Designing a nanobody against a Pleomorphomonas phosphohistidine phosphatase

The site on this phosphohistidine phosphatase from Pleomorphomonas poses a problem of mixed chemistry. An acidic loop runs between two helical stretches that carry many small side chains. A binder has to bury enough nonpolar surface to hold on, while compensating any charged or polar groups that it takes away from water.

The target sequence is: MPRLFILRHAKSPPAISGQKDFDRPLSERGRAAAPVIGRYMADEGYLPDLVLCSPSARTRETFDGVKPFLPERVAVDYVRELYEASLGAMLKVIVTHAEAAERLLVVGHNPSVHRLATTLPEDGDPAELARLGAKFPTASLAVIEFSRTWSEIEPGDGRLIAFVTPADLGGPAGD

The starting nanobody is: QVQLQESGGGLVQAGGSLRLSCAASGNTFGTFLMGWYRQAPGKEREFVAAILRSGNAGYADSVKGRFTISRDNAKNTVYLQMNSLKPEDTAVYYCASGFPRYWGQGTQVTVSS

The predicted pose of the binder on its target:
Amino acid sequence: MPRLFILRHAKSPPAISGQKDFDRPLSERGRAAAPVIGRYMADEGYLPDLVLCSPSARTRETFDGVKPFLPERVAVDYVRELYEASLGAMLKVIVTHAEAAERLLVVGHNPSVHRLATTLPEDGDPAELARLGAKFPTASLAVIEFSRTWSEIEPGDGRLIAFVTPADLGGPAGD
Amino acid sequence: QVQLQESGGGLVQAGGSLRLSCAASGNTFGTFLMGWYRQAPGKEREFVAAILRSGNAGYADSVKGRFTISRDNAKNTVYLQMNSLKPEDTAVYYCASGFPRYWGQGTQVTVSS
């Protein structure tokens, strides 16, 4: 059964003069939050066999903080279309790149990752679904399971398995 | 596309009960998840309860055991039975649909001590 792990990049400070948005790094709080989520993923067995990551500095740095807790040989693709992606673009990236993967991690940006996380599930714990709908803070993780293949997935096909923020785990609060 | 109409708010003594209703009309796509939220003066809106079309329900810790959410799918109506009310439950209660995407206008609940 396919599992989708959706991770929003950790906290990043505002761009300074002359800095491109693409190059904004994580803040110190963001760097502290990423390994908290990585450890949670390992502890729960939420282990991807493929990672699709936006190539921006903040998404790469977020994944760098998570990666030590994941299987050493996990495949990682840096996919430019995930940077500033619409929901439709993200779904297309997933369908195009998932191939034989059963457990897919997507590392991306709001509002698109929040929209992805709220569009796909129509089942799960109602309180967790409501909490997910309210906000998707930096370094938050959503875990969604499907009974269909990646190419067959439509809005509402998923079951929310977990939604966690760094704050839930005793880590730094996100935005 | 979804319009939500709350009713049933009012003034009640502490320890009392009140039942809120919310009728949904329009496109039923968003009604797979219906819920209640509340906002006390000077505070942020907070989650109270939510229910799936299946009848599976979830609650905030502060209301578990006292509040019951239910729904009538044929009428697209959700209910909140509030028992053992406390002054801390005083708030405007909002019906919500789908993550929530749609909000009602709210109904005042006042619990006097």
């Amino acid at each position: 059964m396919p599992r989708l792990f959706i991770l929003r990049h950790a906290k990043s400070p505002p761009a300074i003069s002359g800095q491109k948005d693409f190059d904004r790094p994580l803040s110190e709080r963001g760097r502290a939050a990423a390994p908290v989520i990585g450890r949670y993923m390992a502890d729960e067995g939420y282990l991807p066999d493929l990672v699709l990551c936006s190539p921006s500095a903040r998404t790469r740095e977020t994944f760098d903080g998570v990666k030590p807790f994941l299987p050493e040989r996990v495949a990682v693709d840096y996919v430019r279309e995930l940077y500033e992606a619409s929901l439709g673009a993200m779904l297309k990236v997933i369908v195009t790149h998932a191939e034989a993967a059963e457990r897919l991690l997507v590392v991306g940006h709001n509002p698109s990752v929040h929209r992805l996380a709220t569009t796909l599930p129509e089942d799960g714990d109602p309180a967790e679904l409501a909490r997910l709908g309210a906000k998707f803070p930096t370094a938050s993780l959503a875990v969604i399971e499907f009974s269909r293949t990646w190419s067959e997935i439509e809005p509402g096909d998923g079951r929310l398995i977990a939604f966690v923020t760094p704050a839930d785990l005793g880590g730094p609060a996100g935005d | 596309q979804v319009q939500l109409q709350e009713s049933g708010g009012g003034l009640v003594q502490a320890g009392g009960s009140l039942r809120l209703s919310c009728a949904a009309s329009g496109n039923t796509f968003g009604t797979f998840l219906m819920g209640w939220y509340r906002q006390a003066p000077g505070k942020e809106r907070e989650f109270v309860a939510a229910i799936l079309r299946s009848g599976n329900a979830g609650y905030a810790d502060s209301v578990k055991g006292r509040f019951t959410i239910s729904r009538d799918n044929a009428k697209n109506t959700v209910y909140l039975q509030m028992n053992s009310l406390k002054p801390e439950d005083t708030a405007v209660y909002y019906c919500a649909s789908g993550f929530p995407r749609y909000w009602g206008q709210g109904t005042q609940v006042t619990v006097s001590s």

Residues are numbered sequentially along each chain, without an antibody numbering scheme. However plausible they look, all structures and binding effects here are computed, and none is measured.

In the starting model, the binder's Leu33 in CDR1 and Ala50, Leu52 and Asn56 in CDR2 gather around target Pro126, with Leu33 also reaching target Leu129. Phe32 in CDR1 rests against target Glu122, framework Phe47 covers target Ala127 and Ala130, and Phe99 in CDR3 lies across target Thr118, Leu129 and Gly133. This design begins as the current lead, the best so far, on which each trial is built and against which it is judged.

Trial 1 swaps Leu33 to Glu, Tyr59 to Phe in CDR2, and Phe99 to Trp. Predicted binding is far weaker. In the lead, Leu33 and Phe99 both touch target Leu129, while Tyr59 only grazes target Ala127. The variant cannot be placed reliably, so its contacts are unknown. A carboxylate beside nonpolar residues could be costly, as could a larger ring at position 99, but the effects cannot be separated.

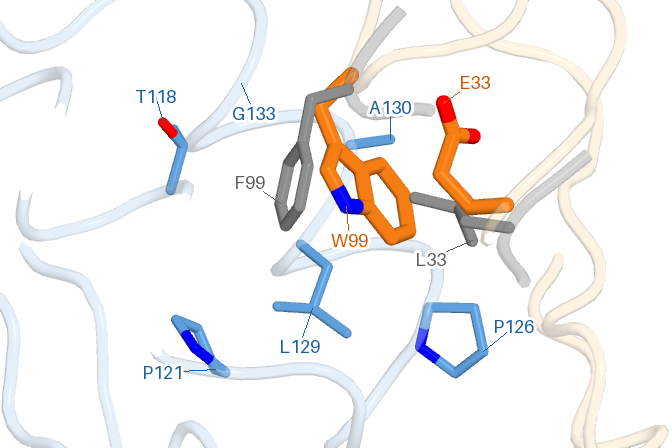
Phe99 to Trp and Leu33 to Glu near target Thr118, Pro126, Leu129 and Gly133, with old side chains in gray, new ones in orange and target residues in blue. These views use one predicted model apiece and draw its polar contacts as dashes; the text counts only contacts that most of the models share.

Trial 2 changes Phe32 to Tyr alone, and the result is far less likely to bind, by the model. The phenyl ring lies against target Glu122, but no dependable complex emerges for the tyrosine version. The contacts do not explain why an added hydroxyl costs so much here.

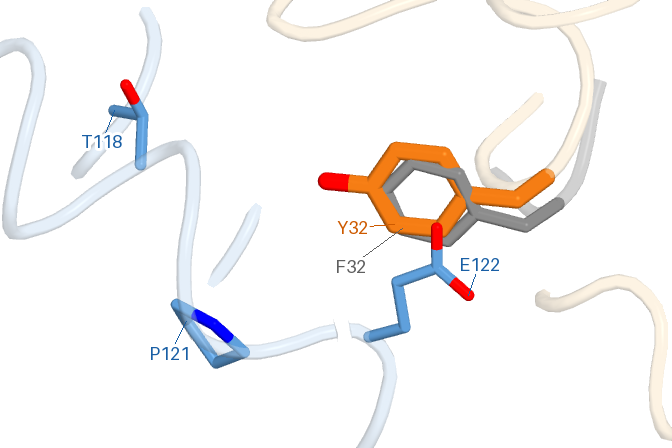
Phe32 to Tyr beside target Thr118, Pro121 and Glu122.

Trial 3 combines Ile51 to Gln and Gly58 to Arg, both in CDR2, with Phe99 to Leu. Predicted affinity falls sharply. Ile51 and Gly58 only skim the target around Pro126, whereas Phe99 is well within the interface. The variant's position is uncertain. The CDR2 swaps might disturb the nanobody's own shape, though no single swap can be blamed.

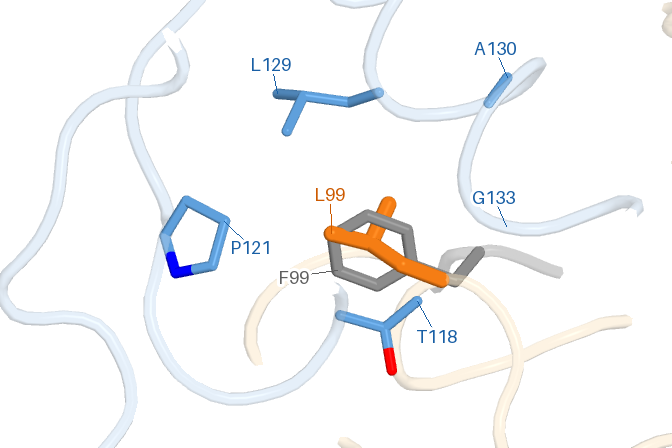
Phe99 to Leu among target Thr118, Leu129 and Gly133.

Trial 4, Ala50 to Val, is far inferior by the score. The alanine methyl sits against target Pro126, and with valine the model finds no convincing fit. A reasonable inference is that a branched side chain has too little room.

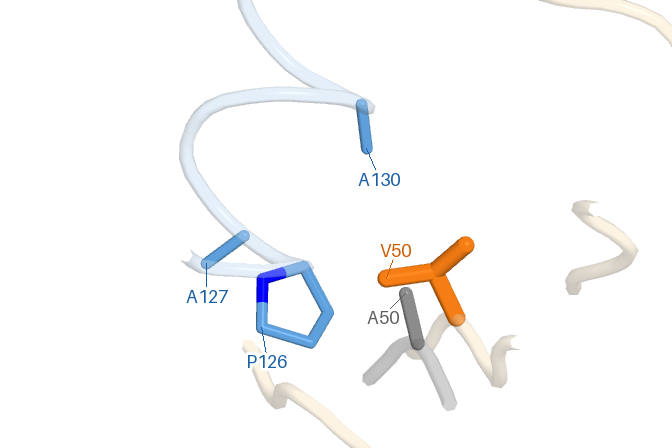
Ala50 to Val facing target Pro126, Ala127 and Ala130.

Trial 5 swaps Asn56 to Arg, and predicted binding is stronger. Both side chains lean on target Pro126, so the contacts alone do not account for the gain. A long, positively charged side chain may suit the nearby target Asp123 and Asp125. Arg56 is carried forward in the current lead.

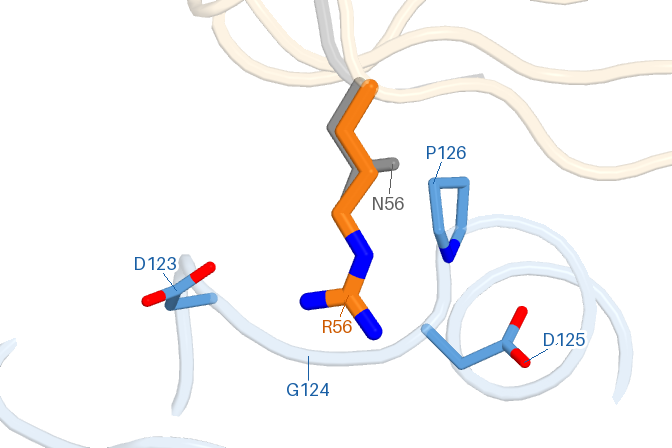
Asn56 to Arg alongside target Asp123, Gly124, Asp125 and Pro126.

Trial 6 brings together Phe32 to Tyr, Leu52 to Ile and, in CDR3, Arg101 to Phe. Predicted affinity rises. Tyr32 keeps the contact with target Glu122, settles against target Pro121, and hydrogen bonds to the target backbone at Thr118 and Pro121. Ile52 touches target Pro126 as leucine does. Where Arg101 has no steady partner, Phe101 covers target Ala130, Gly133 and Ala134, small residues that let a flat ring approach the helix closely.

Elsewhere, Phe29 in CDR1 reaches target Thr119, and framework Tyr37 hydrogen bonds to the backbone of target Ala130. Leu33 trades target Pro126 for Ala130, and Phe99 leaves target Leu129. Tyr32 alone is harmful in trial 2, so its effect seems to depend on the surrounding residues, perhaps through a slight shift in how the binder sits. All three swaps enter the current lead, with the credit undivided.

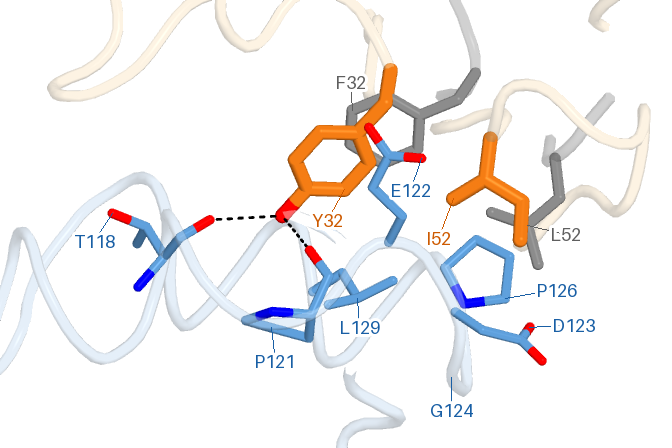
Leu52 to Ile and Phe32 to Tyr with target Thr118, Pro121, Glu122 and Pro126.

Trial 7 applies Ala50 to Val to this new lead. The variant is much less likely to bind, by the model. Alanine's contact with target Pro126 again gives way to an unreliable complex. The same result in two backgrounds strengthens the inference that space here is tight.

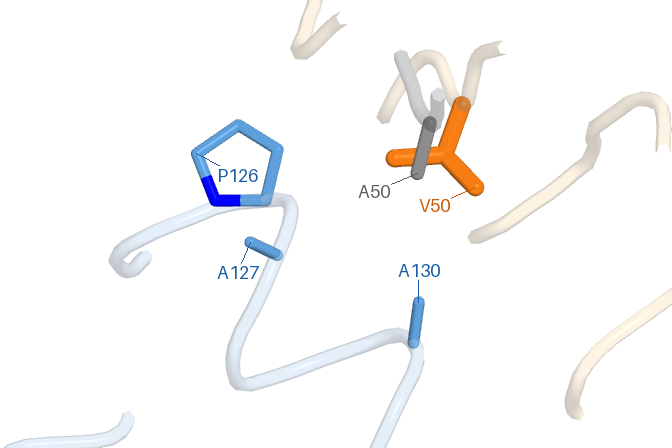
Ala50 to Val next to target Pro126, Ala127 and Ala130.

Trial 8 changes Ile52 to Val, and predicted binding is much weaker. Valine still touches target Pro126, but Phe29 loses target Thr119 and Tyr32 no longer rests against target Pro121. Removing one carbon in CDR2 thus shows up in CDR1, which suggests that the longer side chain helps set the angle of the whole binder.

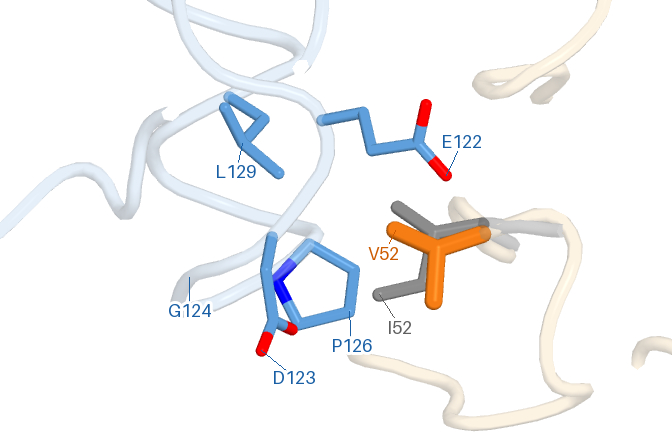
Ile52 to Val near target Glu122, Pro126 and Leu129.

Trial 9 swaps Phe101 to Ser. Predicted affinity falls steeply. Serine makes no lasting contact in place of the ring's hold on target Ala130, Gly133 and Ala134. Phe29 also leaves target Thr119, and Tyr32 loses both its packing and its hydrogen bond with target Pro121. This single swap shows that Phe101 matters in the model, probably by burying the helix face and steadying the rest of the interface.

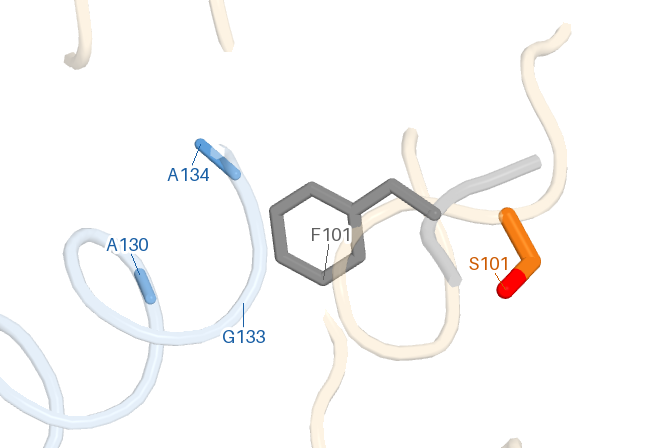
Phe101 to Ser over target Ala130, Gly133 and Ala134.

Trial 10 combines Phe29 to Thr, Ala50 to Leu and Arg56 to Leu. By the score, it is greatly inferior. In the current lead, Phe29 touches target Thr119 and Pro155. Arg56, besides joining Ala50 against target Pro126, now forms a salt bridge with target Asp123 and a hydrogen bond to the backbone of target Gly124. The variant has no trustworthy placement. A leucine side chain can make neither polar bond and probably crowds position 50, but each swap's share is unknown.

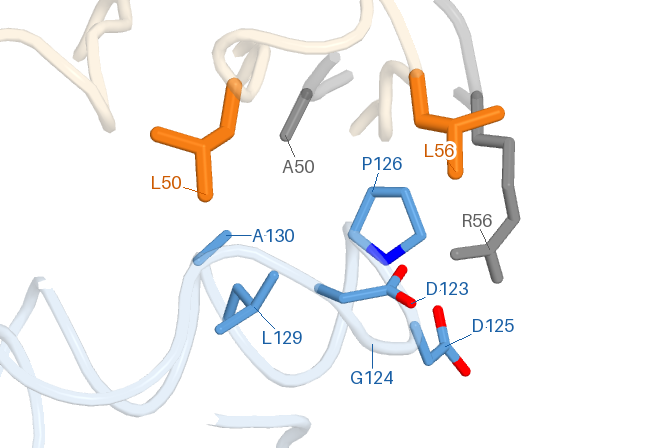
Arg56 to Leu and Ala50 to Leu around target Asp123, Gly124 and Pro126.

Trial 11 makes the swaps Ile52 to Arg, Arg56 to Val and Phe101 to Trp. Binding becomes far less likely, by the model, and the new contacts cannot be read with confidence. Valine cannot keep the salt bridge to target Asp123, arginine puts a charge where isoleucine meets target Pro126, and tryptophan may fit poorly over target Gly133. Any of these could contribute.

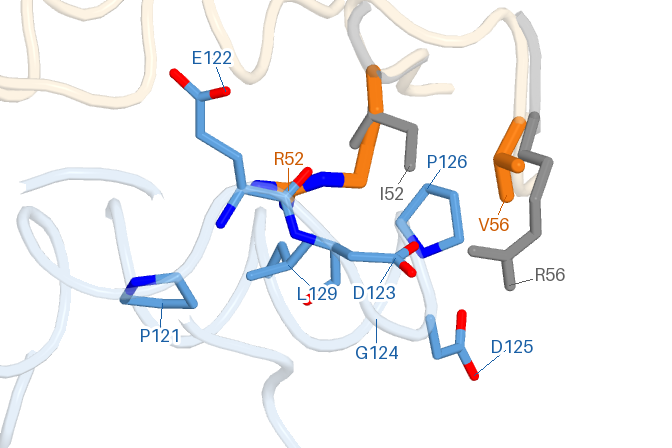
Ile52 to Arg and Arg56 to Val, with the variant laid onto the earlier design's pose, near target Glu122, Asp123, Gly124 and Pro126.

Trial 12, Phe29 to Tyr, leaves predicted affinity about the same. Tyrosine keeps target Pro155 but gives up Thr119. Phe99 moves from target Gly133 to Thr119, and the backbone of Phe101 gains a hydrogen bond with that of target Gly133. Gains and losses appear to balance, and the lead keeps Phe29.

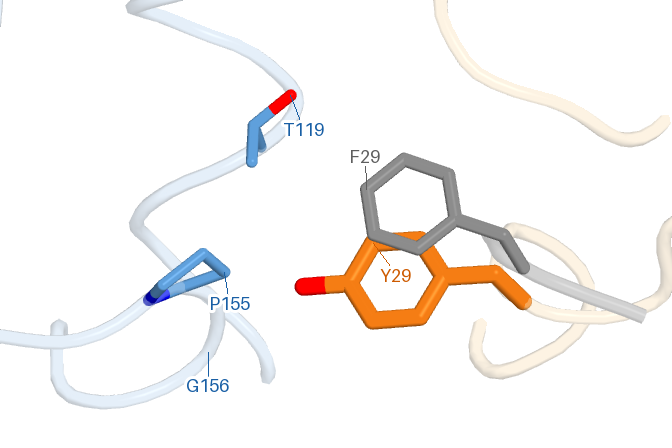
Phe29 to Tyr beside target Thr119, Pro155 and Gly156.

Trial 13 swaps Phe99 to Ala. Predicted binding is far stronger. Alanine keeps target Thr118 and gives up Gly133, and Leu33 loses target Ala130. In exchange, the binder's Pro100 meets target Arg115, Phe101 forms a backbone-to-backbone hydrogen bond with target Gly133, and framework Trp103 reaches target Ala134. The likely reading is that the large ring, despite its own contacts, holds its neighbours away from the target. Ala99 joins the current lead.

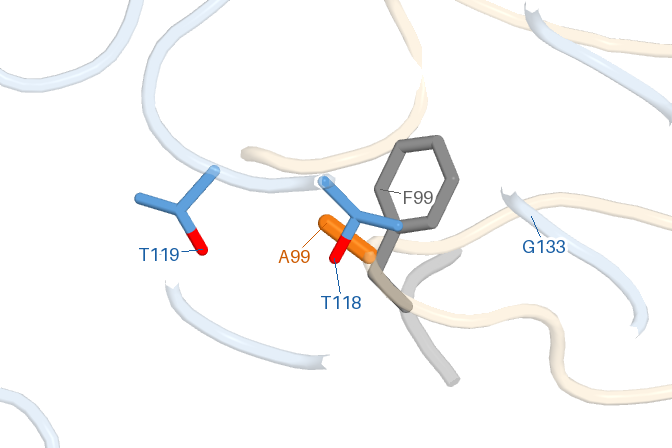
Phe99 to Ala with target Thr118, Thr119 and Gly133.

Trial 14 changes Phe29 to Met, Tyr32 to Leu and Phe101 to Ile, and predicted affinity falls a long way. Met29 only brushes target Pro155. Leu32 hardly reaches target Glu122 and lacks the hydrogen bonds to target Thr118 and Pro121. Ile101 retains only target Ala134, losing the backbone bond to Gly133. Leu33 regains target Ala130, but Pro100 leaves target His114 and Arg115, and Arg53 in CDR2 loses a salt bridge with target Glu122. Taken together, the swaps suggest that nonpolar character alone cannot replace these rings and the tyrosine hydroxyl.

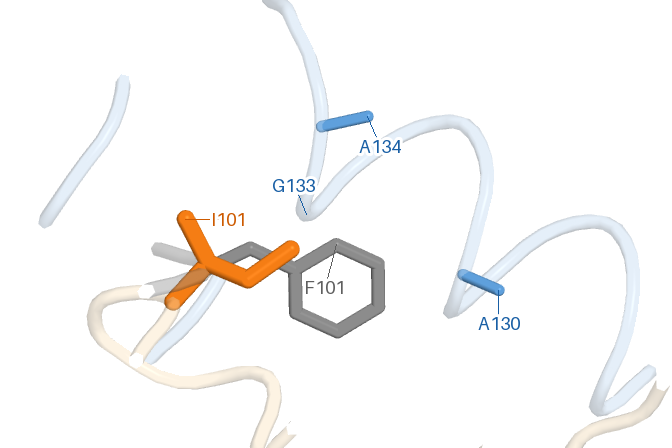
Phe101 to Ile against target Ala130, Gly133 and Ala134.

Trial 15 swaps Phe29 to Trp, with essentially no change in predicted binding. Tryptophan touches target Thr119 and Pro155 just as phenylalanine does, so the extra ring area seems to add little. Phe29 stays.

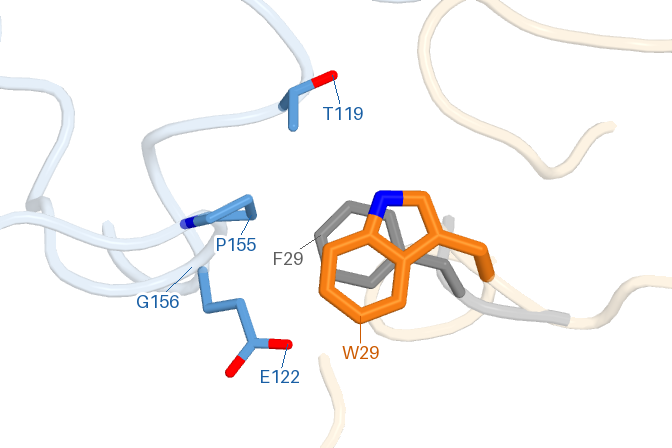
Phe29 to Trp near target Thr119, Glu122 and Pro155.

The best design overall comes from trial 13 and is far superior to the start by the score. It carries Phe32 to Tyr, Leu52 to Ile, Asn56 to Arg, Phe99 to Ala and Arg101 to Phe, and its interface is predicted with confidence.

Its sequence is: QVQLQESGGGLVQAGGSLRLSCAASGNTFGTYLMGWYRQAPGKEREFVAAIIRSGRAGYADSVKGRFTISRDNAKNTVYLQMNSLKPEDTAVYYCASGAPFYWGQGTQVTVSS

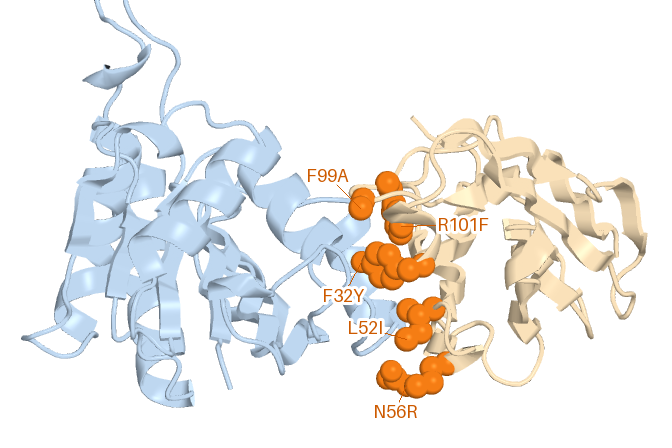
The whole final complex, with the target in pale blue, the binder in pale orange and the side chains that differ from the start as orange spheres.

The predictions favor a binder that fits closely against the helices and offers polar partners to the loop. In CDR3, that means a small Ala99 at target Thr118, Pro100 against target His114 and Arg115, and a flat Phe101 over target Ala130, Gly133 and Ala134, supported by framework Tyr37, Phe47 and Trp103. Around target Pro126 and Leu129, they favor the nonpolar group of Leu33, Ala50 and Ile52. At the loop, Arg53 and Arg56 pair with target Glu122 and Asp123, while Tyr32 bonds to the target backbone, though it is favored only in company with other swaps. Binder position 29 accepts phenylalanine, tyrosine or tryptophan about equally.

The predictions argue against enlarging the binder's Ala50, shortening Ile52, returning a bulky ring to position 99 or removing the ring at 101. Less certainly, because the swaps come in groups, they also disfavor an acid at 33, a nonpolar residue in place of Arg56, and nonaromatic side chains at 29 and 32.